Target, an AraC family transcriptional regulator from Xanthomonadaceae (possibly a single domain): MRDALELAAVRVTGGYLRPQTLVDGYLRLQAWIDENGIERNTSLLLGMSMDDPDIVPLEDCRYDFACTVPATIKRESGIRRTQIPAAHWATLNCVGDISIVEDAWTHLFRDWLPTSGWQAAALPAIEIFHQRPEVIGWDRFDLDCCLPVVPLAVG

Starting binder, a nanobody numbered sequentially along its chain: QVQLVESGGGLVQAGDSLRLSCAASGLTFSTHVMGWFRQAPGREREFVASISRSGNTDYGTDSVKGRFAISRDNAKNTMYLQMNSLKPEDTAVYYCAAFGSLYSIPTPPYWGQGTQVTVSS

Modelled complex:
Amino acid sequence: MRDALELAAVRVTGGYLRPQTLVDGYLRLQAWIDENGIERNTSLLLGMSMDDPDIVPLEDCRYDFACTVPATIKRESGIRRTQIPAAHWATLNCVGDISIVEDAWTHLFRDWLPTSGWQAAALPAIEIFHQRPEVIGWDRFDLDCCLPVVPLAVG
Amino acid sequence: QVQLVESGGGLVQAGDSLRLSCAASGLTFSTHVMGWFRQAPGREREFVASISRSGNTDYGTDSVKGRFAISRDNAKNTMYLQMNSLKPEDTAVYYCAAFGSLYSIPTPPYWGQGTQVTVSS
């Protein structure tokens, strides 16, 4: 169970097809963090994939970069504000290249979830970055894959 | 390791048809969104078509819609691009692409080596 997250976010559309827009969106968030004095030591850095390519064309698929913000930051602070409500999260830590991250998501959905007693919640799945991409590069990751879940049944 | 190998390119006349194939190995083919891109000399690589895990298709430009058809055969780990009514403007190197998981940060896809399609007038 994780508490609600208050977020400042930048949305990237079509990142699969134009990877430079992903980097540009991330840098916009980082600039906002610097301008608003968000302390990186106490703030989470997140990524959220918002769309299913089985439903949404790749050019329209959205990925949000976000950070947690303290309640003292004004809502009219030059960036989109959003919230993830309190939820249960199935979590798997990943250190490696993108294939390790993809394997972790596959494990959560194919291996763990069907026999877990849980079902996916109607909330975005998130990646919590433990190291910043501009430090370790965009081809390596140290992150948690976090799947929001609710109990299948109360019995 | 992931390998994508294109085949079926060649030299054809305007109005002809070609069928491109992309054989995939080193990945679980059925769980990946697959796509075709093309690059003409001196041009940026452009999106041609994609096919989702469940078979939903999308096409990059109006000039491609209705002439090209993407399909997949998960049992053969193979994706296809049927290209009909070819025009000289379709001349390009055609690349197969496999995209990552829908929950992952959208990194660049895995790429094939490309196959040349040349359409003469």

The site offered a hydrophobic surface around target L22, Y63, F65, W138 and F141, and an acidic loop carrying D52 and D54. The binder's CDR3 lay against the former and its CDR2 met the latter. All structures and binding outcomes here were computed, and none was measured experimentally.

## Design 1: position 58

D58->N made no appreciable difference to predicted binding. In CDR2, D58 had rested on target P57 near the like-charged E59. Asparagine removed that charge but only grazed P57, and was not kept.

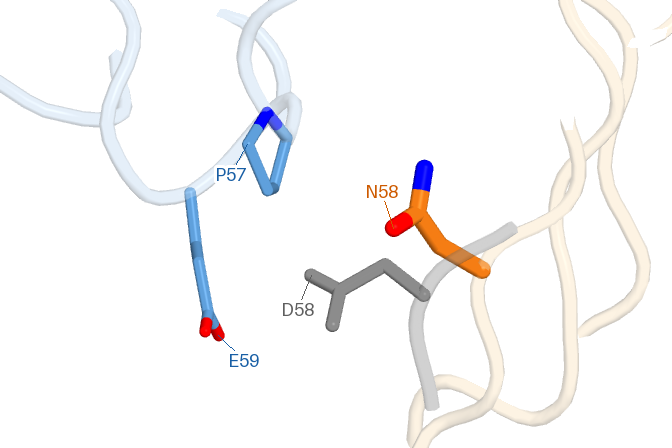
D58->N beside target P57 and E59, with the old side chain gray, the new one orange and target residues blue. Only one of the repeated predictions is pictured each time, with dashes for its possible hydrogen bonds; the description keeps to bonds found in a majority of the models.

## Design 2: positions 103 and 107

Following Y103->G and T107->S in CDR3, predicted binding stayed about level. Glycine traded tyrosine's packing on target W105, F109 and A125 for backbone hydrogen bonds to S49 and W105, while S107 settled against target I98. The ring seemed dispensable, but the parent sequence stood.

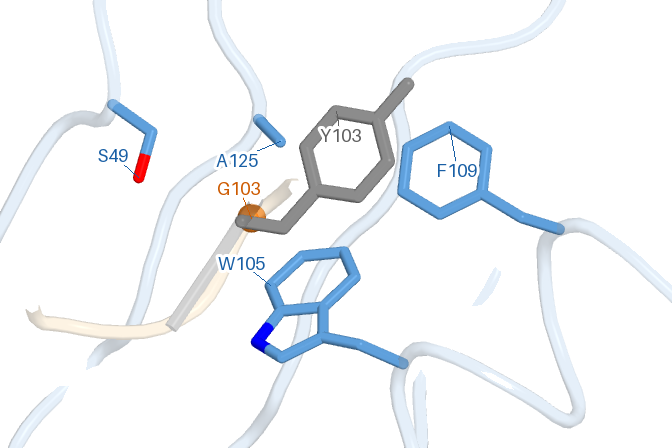
Y103->G with target S49, W105, F109 and A125.

## Design 3: positions 103 and 107

The Y103->N, T107->W variant was a stronger predicted binder than the parent sequence. Asparagine preserved tyrosine's contacts. Where threonine had hardly reached the target, tryptophan lay against its P19, L22, V23 and W138. Covering this hydrophobic patch plausibly helped, though neither change was tested alone. Both were carried forward.

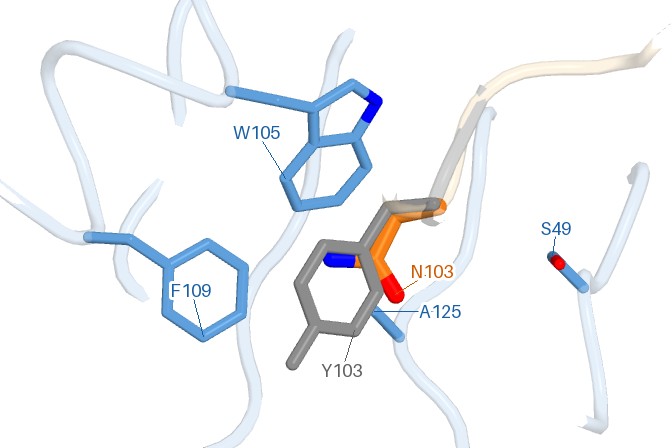
Y103->N with target S49, W105, F109 and A125.

## Design 4: position 54

Upon S54->D, the complex was predicted to form less readily. The CDR2 serine had hydrogen-bonded to target D54, whereas aspartate held no stable contact, probably because the carboxylates repelled each other. The change was dropped.

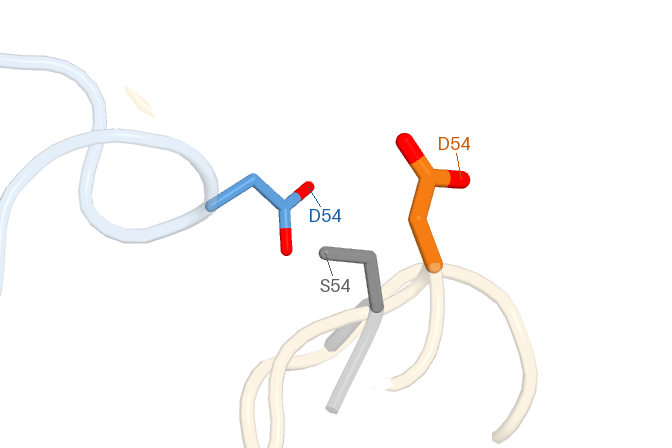
Binder S54->D opposite target D54.

## Design 5: positions 56 and 108

N56->D with P108->M left predicted binding much the same. Aspartate forfeited hydrogen bonds to the backbone of target P53 and V56, while methionine exchanged proline's contact with target W138 for I98, D139 and F141. The binder shifted, and gains may have offset losses. Neither change was kept.

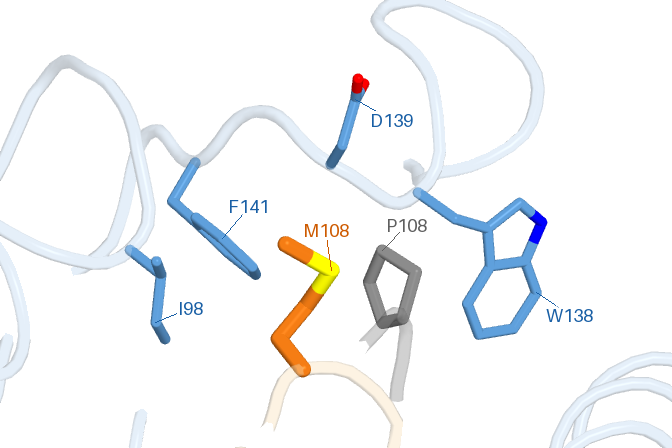
P108->M among target I98, W138, D139 and F141.

## Design 6: positions 106 and 108

Following P106->T and P108->V, the target was predicted to be bound less well. P106 had nestled against target Y16, L22 and Y63, but threonine made only glancing contacts. Valine still met target W138. Lost packing or lost proline rigidity could explain the result, and both changes were dropped.

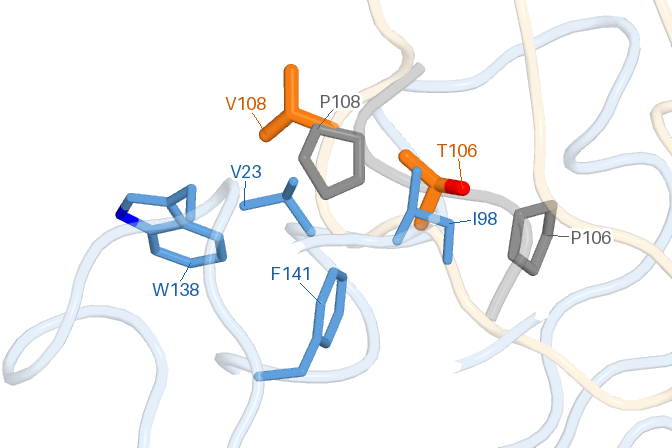
P106->T and P108->V near target V23, I98, W138 and F141, with the old binder laid onto the new pose.

## Design 7: position 104

The S104->T variant matched the parent sequence in predicted binding, roughly speaking. Serine's hydrogen bond to target E102 gave way to packing against I98 and V101, apparently an even trade. Serine stayed.

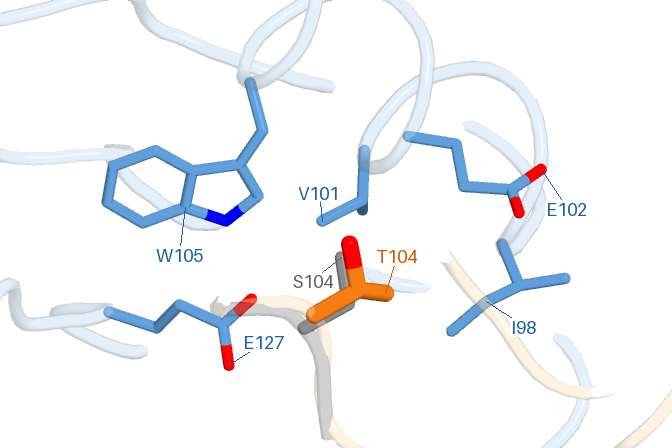
S104->T with target I98, V101, E102, W105 and E127.

## Design 8: positions 54 and 106

Upon S54->D and P106->H, the complex was predicted to form far less readily. The binder could not be placed reliably, so its new contacts were unknown. S54->D alone had cost less, suggesting that histidine also fitted poorly where proline had met target Y16, L22 and Y63. Neither was kept.

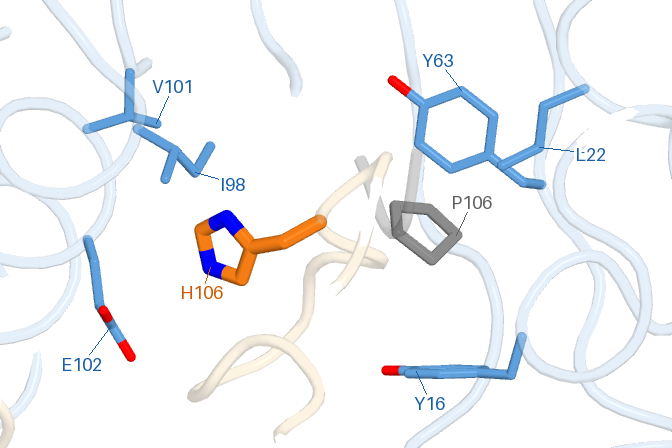
P106->H with target Y16, L22, Y63, I98, V101 and E102.

## Design 9: position 99

F99->G made predicted binding far worse, leaving no trustworthy model of the complex. This CDR3 phenylalanine had leaned on target Y16 and P19. Glycine may have left a cavity or loosened the loop, and was discarded.

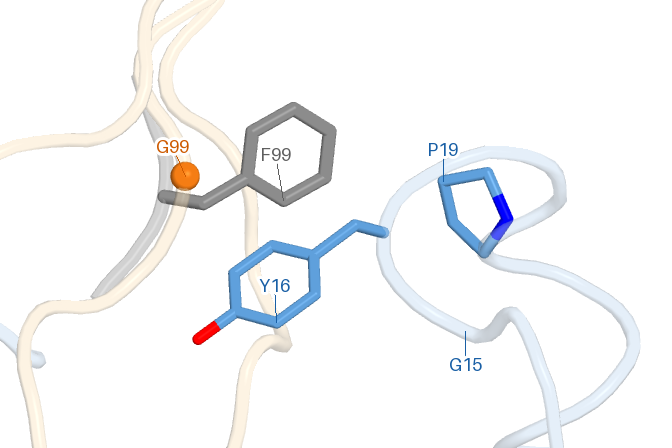
F99->G near target G15, Y16 and P19.

## Design 10: position 99

Following F99->L, the target was predicted to be bound better. Leucine only brushed target Y16, L17 and L58, so its own contacts did not explain the gain. Perhaps its intermediate size let CDR3 settle, since N103 gained a backbone hydrogen bond to target S49 and P108 moved onto target I98. L99 joined the parent sequence.

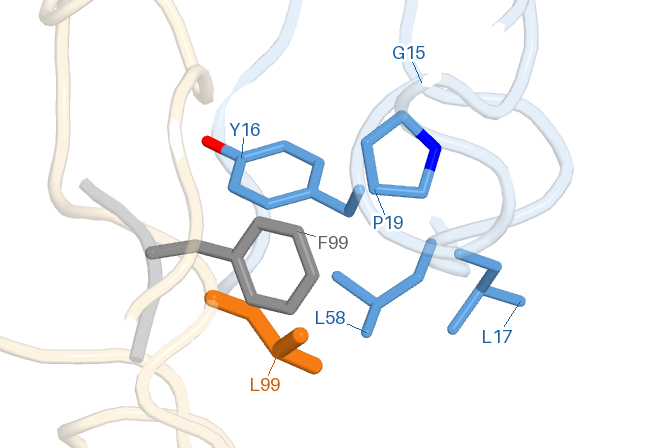
F99->L near target G15, Y16, L17, P19 and L58.

## Design 11: positions 52 and 105

The S52->V, I105->N variant was a weaker predicted binder. Valine lost serine's hydrogen bond to target D54 and lay against P53 and L58 instead. Asparagine hydrogen-bonded to target Y63 but gave up isoleucine's packing on F65 and F141. Either mismatch in polarity could have been responsible, and both changes were dropped.

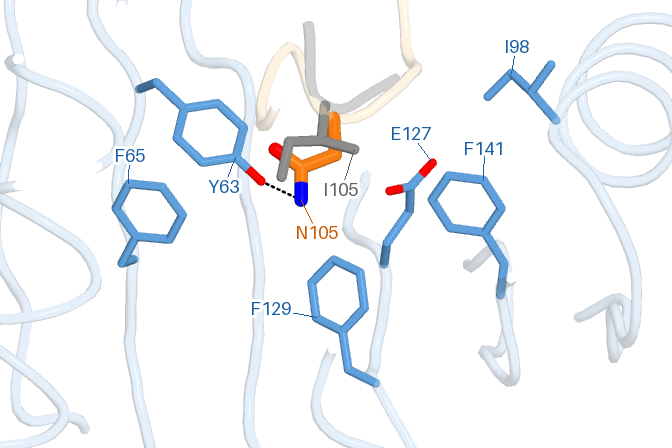
I105->N among target Y63, F65, I98, E127, F129 and F141.

## Design 12: positions 54 and 107

Upon S54->H and W107->L, the complex was predicted to form more readily. Histidine, which unlike aspartate can donate a side-chain hydrogen bond, maintained serine's bonds to target D54. Leucine stayed on target P19 and W138, swapped V23 for L22, and lacked tryptophan's bond to the W138 backbone. Binder S52, N56 and D58 also gained packing. Credit could not be divided, and both changes were carried forward.

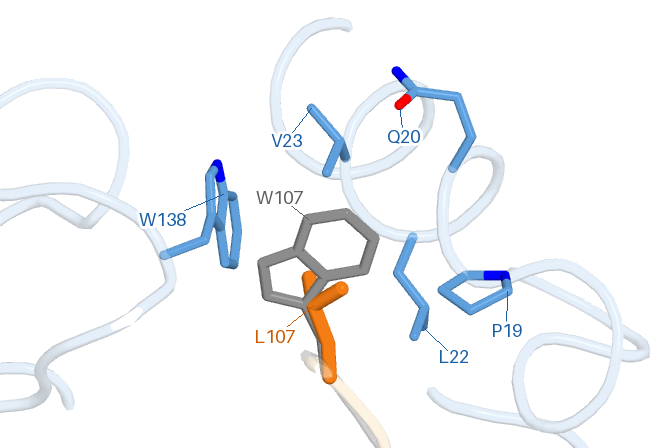
W107->L against target P19, Q20, L22, V23 and W138.

## Design 13: positions 104 and 108

S104->G with P108->I weakened predicted binding. Glycine, like serine, made only light contacts, while isoleucine loosened proline's hold on target I98. Both changes could also have made CDR3 more flexible. Neither was kept.

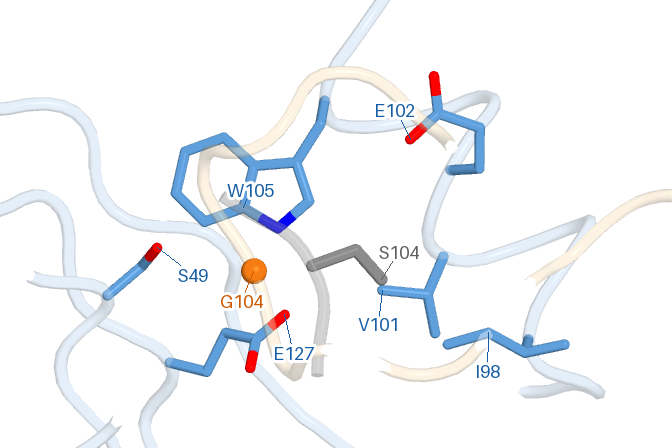
S104->G with target S49, I98, V101, E102, W105 and E127.

## Design 14: position 103

Following N103->G, the target was predicted to be bound about as well as before. Packing on target W105 and A125 and a backbone hydrogen bond to S49 gave way to a backbone bond to W105. Binder L102 reached target F109, perhaps compensating. Asparagine stayed.

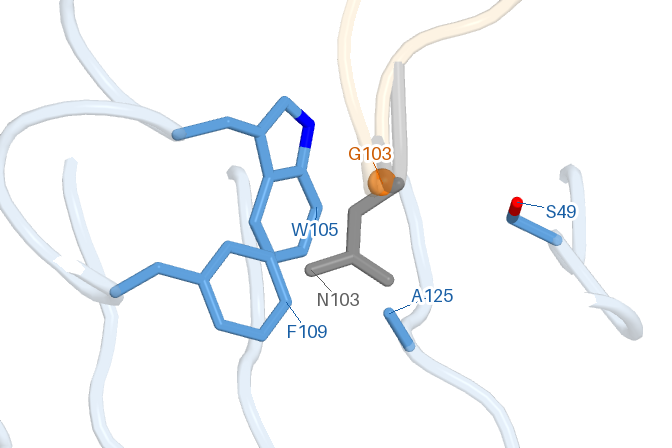
N103->G with target S49, W105, F109 and A125.

## Design 15: positions 99 and 103

The L99->F, N103->G variant was a far weaker predicted binder. Phenylalanine pressed on target Y16 and L58, glycine's backbone bonded to target S49 and W105, and binder H32 lost target E102. Since N103->G alone had been neutral, the restored ring was the likely cause, possibly in combination with glycine. Both were dropped.

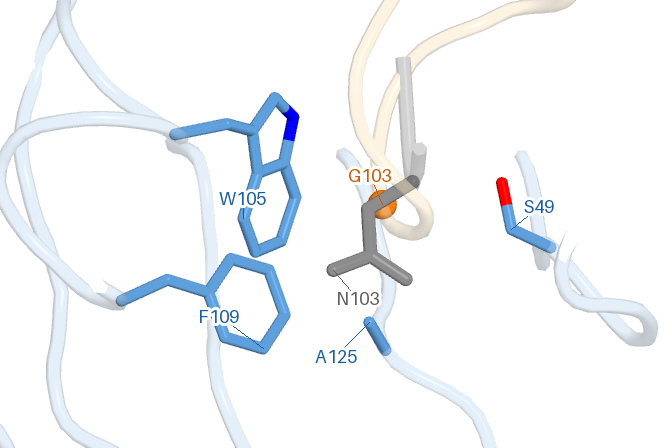
N103->G in the double variant, with target S49, W105, F109 and A125.

## Design 16: position 101

Upon S101->K, the complex was predicted to form less readily. This CDR3 serine had hardly met the target, whereas lysine hydrogen-bonded to target T106 and the E102 backbone. These added contacts did not explain the decline, although confining a long, charged side chain can be costly. Serine stayed.

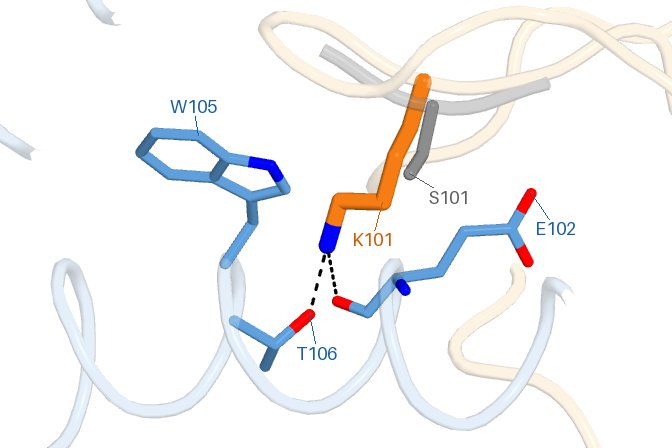
S101->K with target E102, W105 and T106.

## Design 17: positions 99 and 102

L99->I with L102->F made predicted binding worse. Isoleucine rested on target Y16, and phenylalanine spread beyond leucine's contact with target D52 to S49, D51 and P53. An aromatic ring may have suited this acidic loop poorly, or a β-branched residue may have misfitted at 99. Neither was kept.

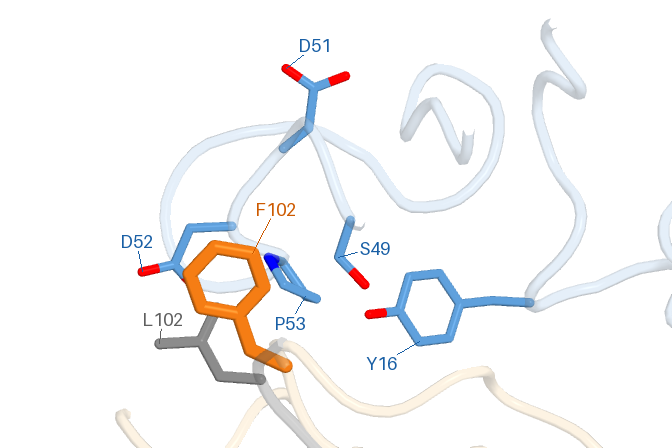
L102->F with target Y16, S49, D51, D52 and P53.

## What the target wants

The best design was design 12, which carried S54->H, F99->L, Y103->N and T107->L relative to the start. It was predicted to bind far better than the starting nanobody, with a confidently modelled interface.

Final sequence: QVQLVESGGGLVQAGDSLRLSCAASGLTFSTHVMGWFRQAPGREREFVASISRHGNTDYGTDSVKGRFAISRDNAKNTMYLQMNSLKPEDTAVYYCAALGSLNSIPLPPYWGQGTQVTVSS

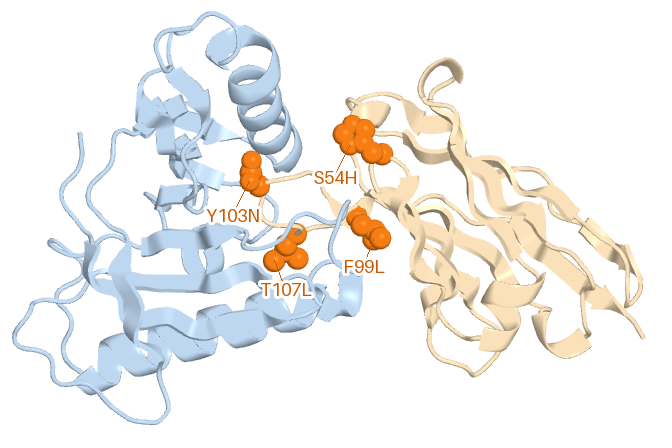
The final complex, with the target pale blue, the binder pale orange and side chains differing from the start as orange spheres.

The predictions favored a hydrophobic CDR3 tip, with I105 against target Y63, F65 and F141, P106 against Y16 and L22, and L107 against P19, L22 and W138. Much of that evidence came from paired changes. At binder position 99 they favored leucine over both phenylalanine and glycine, while 103 tolerated varied side chains.

Facing target D54, the predictions favored hydrogen-bond donors and positive charge, supplied by binder S52, R53 and H54. They argued against aspartate at 54, lysine at 101 and, less certainly, replacing P106 or making 105 polar. Extra contacts alone did not guarantee better predicted binding.